The target was a restriction endonuclease from unclassified Candidatus Kentron, possibly a single domain of it.

Target sequence: MAKFLPEGESITKCAIQTTNGLKVADVAWASKGFFRHQPLQQDPFEVAPDICAEIVSPGNSAAEMEQKIAAYLQQGALEVWLVDLQGNCRFFNRAGEQNETAFRIIDEACKDLRKDIPR

Starting minibinder: SRREELERLKRFYKRRMRRLERERRELRRRYGGRDDEEFRREEEELDRALLKTFMDLIGVVVQLRRLQ

Structure prediction before any mutation:
Amino acid sequence: MAKFLPEGESITKCAIQTTNGLKVADVAWASKGFFRHQPLQQDPFEVAPDICAEIVSPGNSAAEMEQKIAAYLQQGALEVWLVDLQGNCRFFNRAGEQNETAFRIIDEACKDLRKDIPR
Amino acid sequence: SRREELERLKRFYKRRMRRLERERRELRRRYGGRDDEEFRREEEELDRALLKTFMDLIGVVVQLRRLQ
């Protein structure tokens, strides 16, 4: 059964204060509840959006990726996605790496990522 | 330029995300918490479109990263 995406909006370059320092998610889906739990004037946010996506490039270390995944999940993210420059996706939740997102439709769209961008 | 085209696409997908989210809110208001097959089908279609568009936005951001 496909999981419904929470009502909200997308954010690019979403800054999140975590216990391991400030982290910036490349793309995030922030639920309506996310905005209600933020203090006025808060920048960065103290709660991670429901989905935090990180674009991984050759300059990123495995340790850096692991820190971000853990930090976002600890701050409330339901899933963290790692997307490489070829469009390959990896999905993580509190149980660890998963073979697919809880949102199955997203996994199919990820396979078509490069086809949807003009060259 | 390629960068300018990608920036336009980023804005386009962000706007589409906002539109689809408005439609989803309106759908839920119209059905008032009912759980019938027609509502479920429409909600699934909107959710699928939202997820697809979210992935399209991610794809644009990936391509912008490749230009840096």

Every structure and binding outcome described here was predicted by computer, and none was measured.

## Mutant 1: K14R

K14R was predicted to impair binding. In the binder's first helix, K14 had only grazed target S10 and T12. With arginine, the binder could not be placed reliably on the target, a result those faint contacts did not explain. The starting sequence remained the working design.

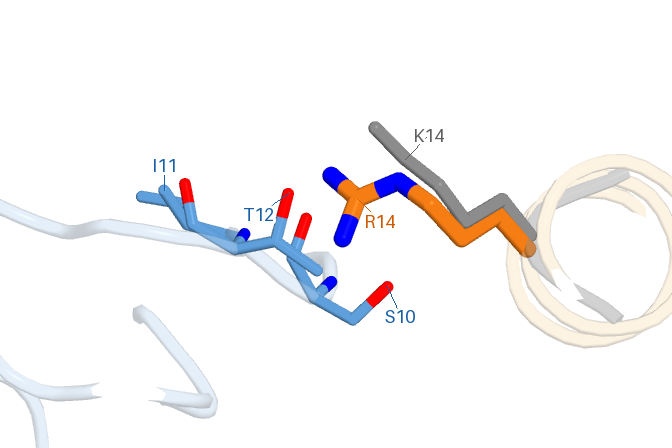
K14R near target S10, I11 and T12, overlaid on the earlier pose, with the old side chain gray, the new one orange and target residues blue. Dashes in these pictures mark polar contacts in a single prediction; only those that persist from model to model count as bonds in the text.

## Mutant 2: E43R, L51M, F54N

Together, E43R, L51M and F54N were predicted to impair binding, and the pose became uncertain. In the second helix, E43 had brushed target F4, L51 had lain against target L5, I105 and I106, and F54 had nestled among target S10, V27, A28, W29, I51 and W81. A small polar asparagine in that largely hydrophobic pocket was the likeliest problem, though it was not tested alone.

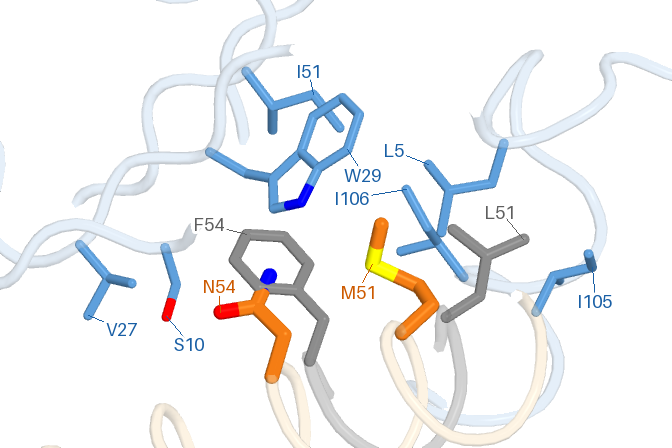
F54N and L51M among target L5, V27, W29, I51 and I105.

## Mutant 3: R2W, R65L

Pairing R2W with R65L was predicted to impair binding. Binder R2 had hydrogen-bonded to the backbone of target P118, while R65, near the end of the second helix, had formed a salt bridge with target D26 and leaned on target I55. No dependable pose emerged. Both swaps removed a positive charge, and either could have been responsible.

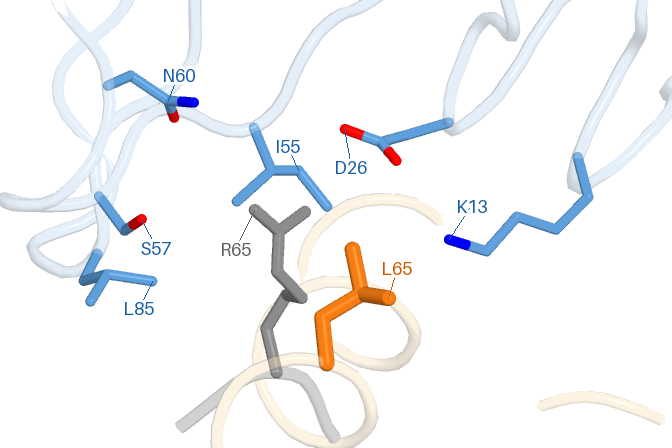
R65L near target D26, I55 and L85, overlaid on the earlier pose.

## Mutant 4: R2K, R48K, L50F

The swaps R2K, R48K and L50F were predicted to impair binding, again leaving the pose unresolved. Besides binder R2's bond to the target backbone, R48 had rested on target I105, and L50 had skimmed target L5 and W29. The lysines preserved charge, so shorter reach or phenylalanine's bulk may have mattered.

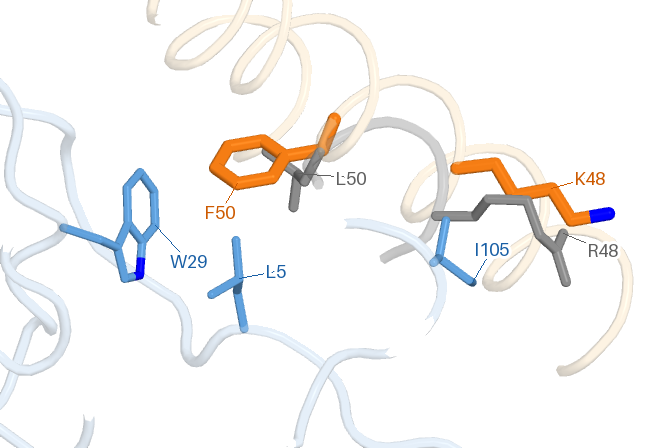
L50F and R48K beside target L5, W29 and I105.

## Mutant 5: L6V

L6V was predicted to impair binding. Early in the first helix, L6 had made only glancing contact with target I117, which hardly explained why the mutant lacked a trustworthy pose. Valine suits helices less well than leucine and may have unsettled the binder itself.

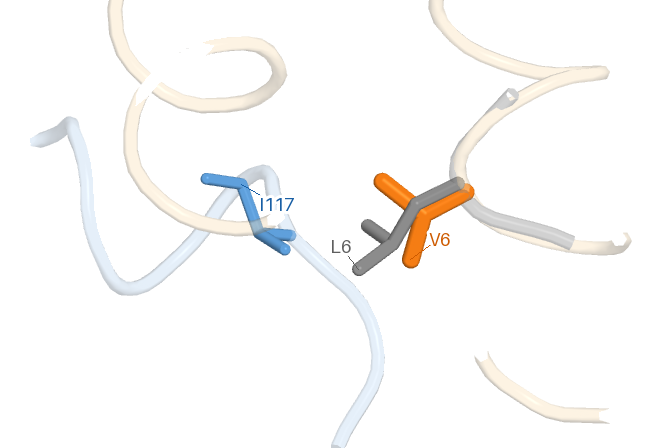
L6V near target I117, overlaid on the earlier pose.

## Mutant 6: R65V

On its own, R65V was predicted to impair binding. Arginine had paired with target D26 and lain along target I55, whereas valine gave no reliable pose. Short and uncharged, it could not replace the salt bridge, suggesting that this site needed a long, positive side chain.

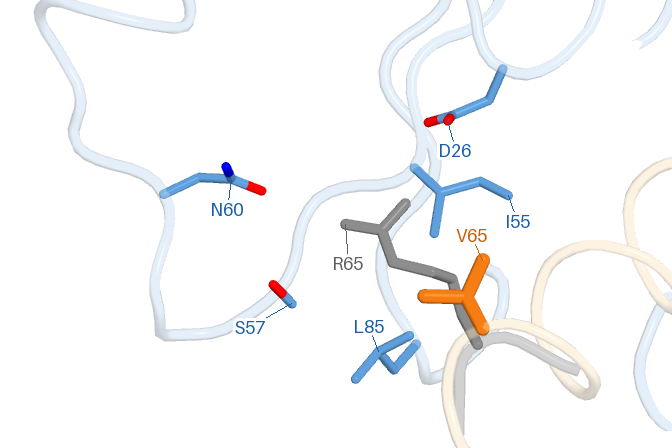
R65V near target D26, I55 and L85, overlaid on the earlier pose.

## Mutant 7: K52R

K52R was predicted to improve binding greatly. Midway along the second helix, K52 had formed a salt bridge with target D116, yet arginine found no consistent partner. Binder L57 gained contact with target T12 and V27, while binder E21, E44 and M55 lost target W29, F4 and A109, respectively. The helix may have settled differently, but the contacts did not account for so large a gain. This mutant became the working design.

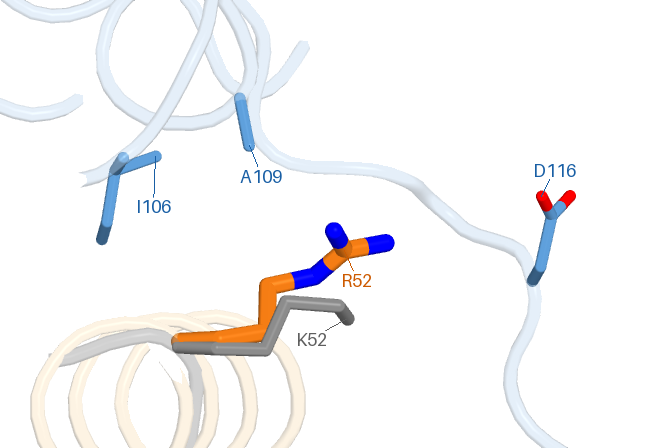
K52R with target I106, A109 and D116.

## Mutant 8: E21Q, V61E, R66K

Combining E21Q, V61E and R66K was predicted to improve binding. Binder E21 had sat close to the like-charged target E7. Neutral glutamine kept the hydrogen bond to the target's G8 backbone and also reached target W29. Binder E61 still touched target V27, and K66 retained arginine's packing and backbone hydrogen bond at target L85. Relief of charge repulsion was a plausible cause, although no swap was isolated. All three were carried forward.

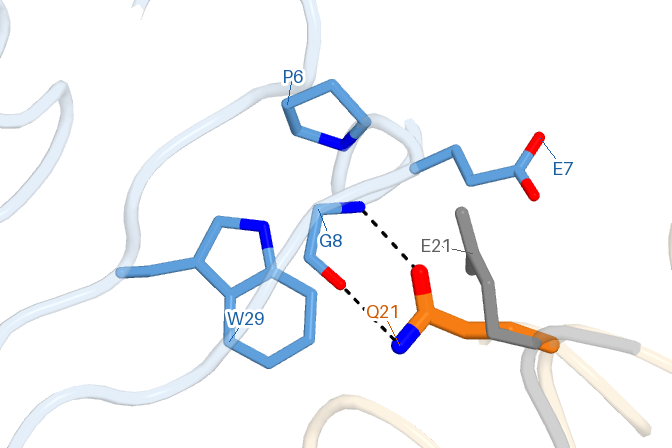
E21Q beside target P6, E7, G8 and W29.

## Mutant 9: R24Y, L50H, M55F

R24Y, L50H and M55F were jointly predicted to impair binding. Tyrosine gave up binder R24's hydrogen bond to the target's L5 backbone. H50 added target W29 to its contact with L5, and F55 added target L113 to methionine's W81, A109 and C110. Binder I58 lost target A53. The missing bond, or a rigid ring replacing flexible methionine, may have outweighed the extra packing. The working design stood.

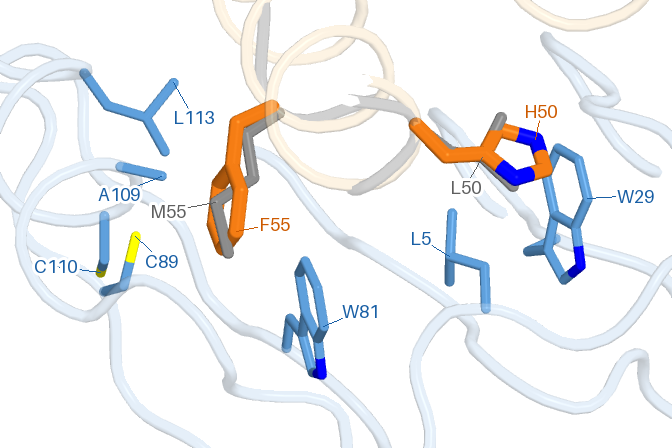
M55F and L50H among target L5, W29, W81, A109, C110 and L113.

## Mutant 10: L51G, G59A

With L51G and G59A, the design was predicted to improve in binding. In the working design, L51 had rested against target R104; glycine only brushed target L5 and I105. Alanine turned G59's faint touch on target L113 into real packing. Binder F54 also gained target L5, M55 gained target L113, and K14 hydrogen-bonded to target T12, though contacts with target F4 and A53 were lost. Less bulk at 51 may have let the helix seat better, while alanine may have steadied it. Both swaps joined the working design.

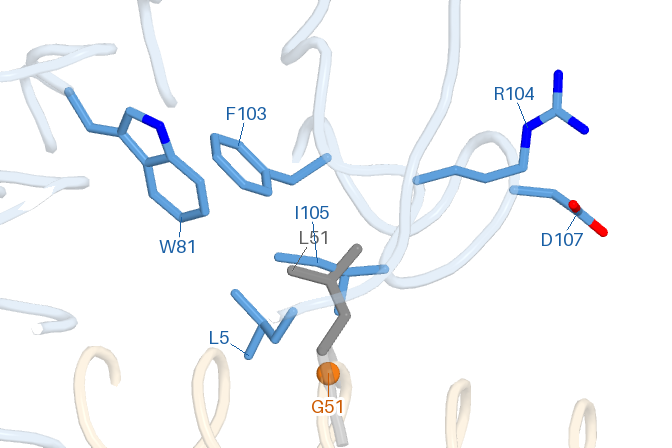
L51G near target L5, W81, R104 and I105.

## Mutant 11: D56W, V62F

The pair D56W and V62F was predicted to impair binding. Tryptophan traded binder D56's salt bridge with target R114 for contact with target P118. F62 kept valine's target partners, I55 and L85, and added R114. Binder M17 and F54 both lost target S10, and M17 also lost target W29. The broken bridge or displacement by the large rings could have been the cause, and neither swap was kept.

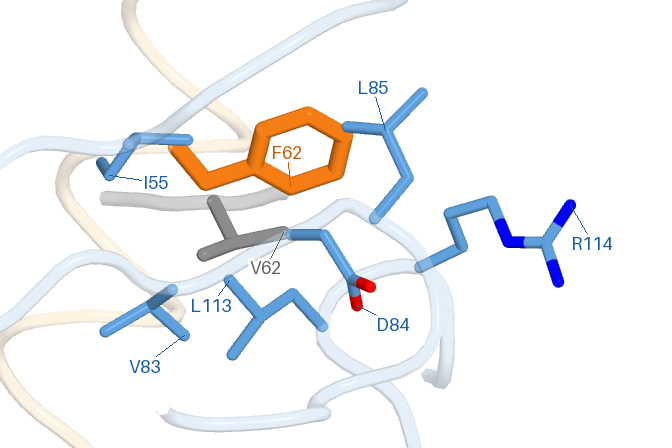
V62F among target I55, V83, L85 and R114.

## Mutant 12: A59F, R65K

A59F with R65K was predicted to leave binding about the same. Phenylalanine touched target L113, as alanine had. Lysine preserved the salt bridge with target D26, but lost arginine's hydrogen bond to the target's I55 backbone and its contact with target L85, and approached the positive target K13. Keeping the charge seemed sufficient here. The working design was unchanged.

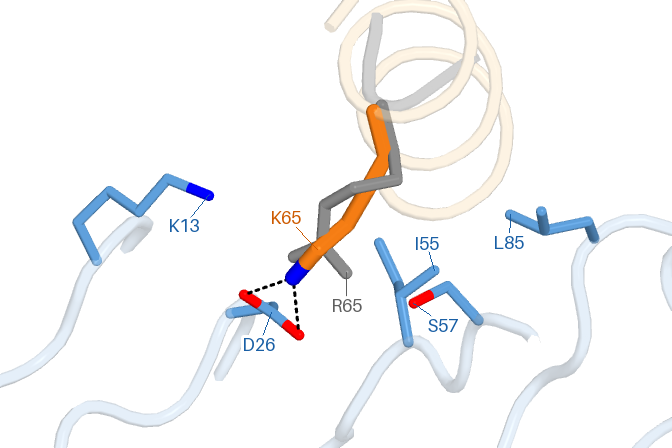
R65K near target K13, D26, I55 and L85.

## Mutant 13: D47A, R52F

D47A and R52F were predicted to impair binding severely. Alanine still met target F4, as aspartate had. R52, which in the working design lay against target I106 and near R114, gave way to a ring against target A109. Binder M17 lost target W29, F54 lost target I51, and R18 lost its salt bridge with target E9. These distant losses suggested a shift across the interface, attributable to neither swap alone. Both were dropped.

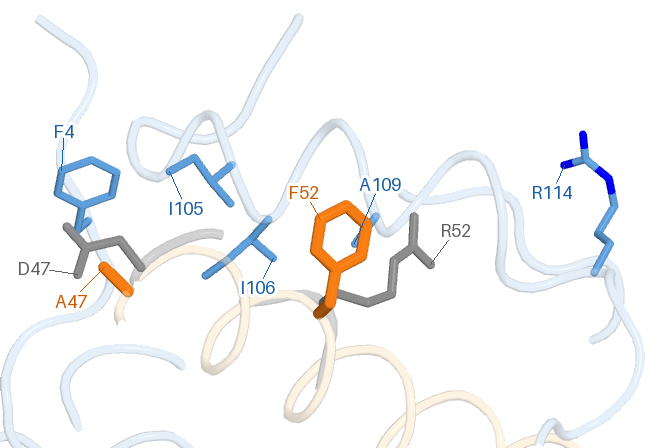
R52F and D47A with target F4, I106, A109 and R114.

## Mutant 14: D47Q, A59F, R65K

The combination of D47Q, A59F and R65K was predicted to impair binding and was not kept. Binder Q47 stayed against target F4, F59 spread from target L113 to R114, K115 and I117, and K65 still paired with target D26. Binder M17, R18 and Q21 lost target W29, E9 and E7, respectively. Only D47Q separated this from mutant 12, implicating the loss of aspartate, although its retained contact did not reveal why.

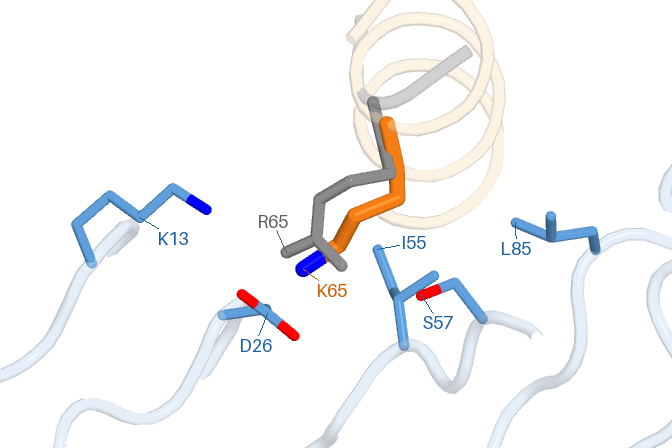
R65K with target K13, D26, I55 and L85.

## Mutant 15: E44R, D47Q, K66Q

E44R, D47Q and K66Q were predicted to impair binding sharply. The binder adopted a different pose: position 44 lost its faint touch on target F4, and position 47 moved from target F4 to L85. Position 66 left its hydrogen bond at target L85 and hovered near target E7 and W29. Altering charges at both ends of the helix's binding face may have undermined its placement. The working design stayed.

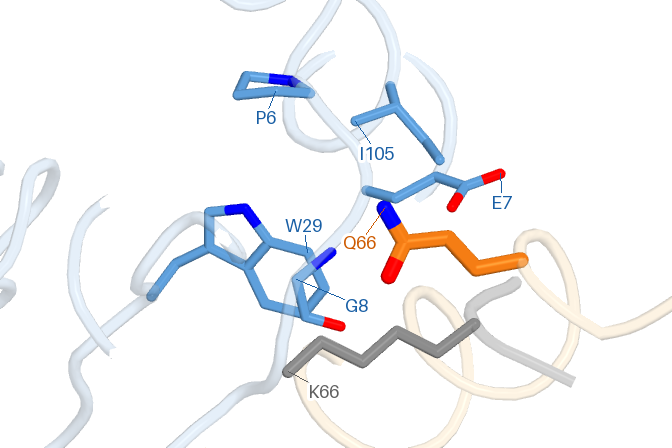
K66Q near target P6, E7, G8, W29 and I105, with the old binder overlaid on the new pose.

## Mutant 16: A59F

Alone, A59F was predicted to have little effect on binding. The ring met target I117 instead of L113, while binder M17, Q21 and M55 lost target W29, E7 and L113, respectively. This position appeared to have room for bulk without rewarding it, and alanine stayed.

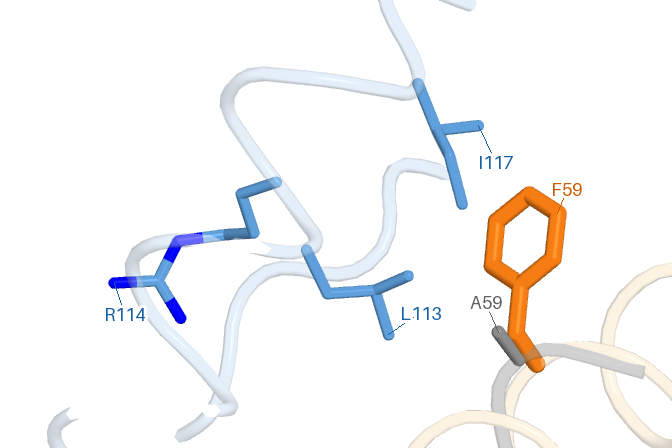
A59F beside target L113, R114 and I117.

## Mutant 17: Y13D, Q21A

Y13D plus Q21A was predicted to impair binding substantially. Binder Y13 had grazed target I117 and P118, and aspartate made no lasting contact. Alanine lacked Q21's hydrogen bond to the target's G8 backbone and its packing against target E7 and W29. Nearby, binder R18 lost its salt bridge with target E9, and R24 its bond to the target's L5 backbone. The first helix's polar network probably loosened, though Y13D may also have contributed. Neither swap was kept.

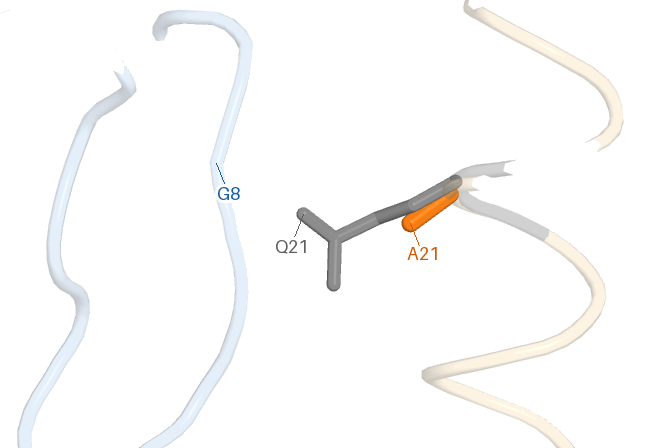
Q21A near target G8, with the old binder overlaid on the new pose.

## The resulting design

Mutant 10 was the best overall, carrying E21Q, L51G, K52R, G59A, V61E and R66K. It had a confidently modelled interface and was predicted to bind far better than the start.

Final sequence: SRREELERLKRFYKRRMRRLQRERRELRRRYGGRDDEEFRREEEELDRALGRTFMDLIAVEVQLRKLQ

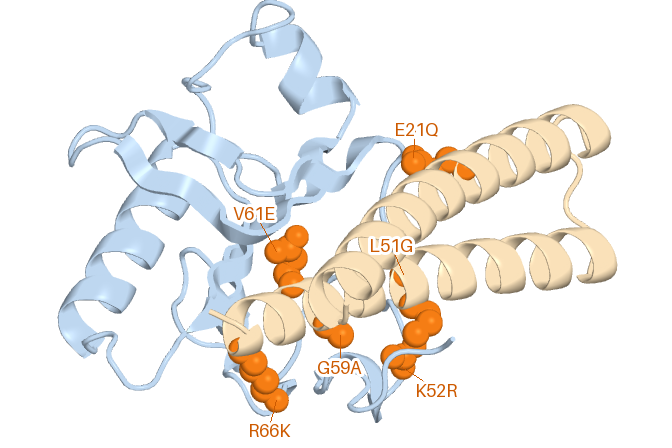
The final complex, with the target pale blue, the binder pale orange and side chains that differ from the start as orange spheres.

## What the target wanted

The predictions favored a hydrophobic face on the binder's second helix. F54 filled the pocket around target V27, W29, I51 and W81, supported by M55 and I58 against target W81 and L113, and V62 against target I55 and L85. Glycine at binder position 51 and alanine at 59 did well together.

Polar side chains framed that core. The models favored a positive residue at binder position 65 for target D26, arginine at 52 and aspartate at 47, the last two for unclear reasons. Binder D56 paired with target R114, and K66 bonded to the target's L85 backbone. On the first helix, neutral Q21 and R24 bonded to the target backbone, while R18 and R25 matched target E9 and E7.

The predictions argued against uncharged residues at 65 and replacing D47, and less directly against a small polar residue at 54 or a negative or very short one at 21. Adding aromatic bulk never brought a predicted gain, even when it added contacts.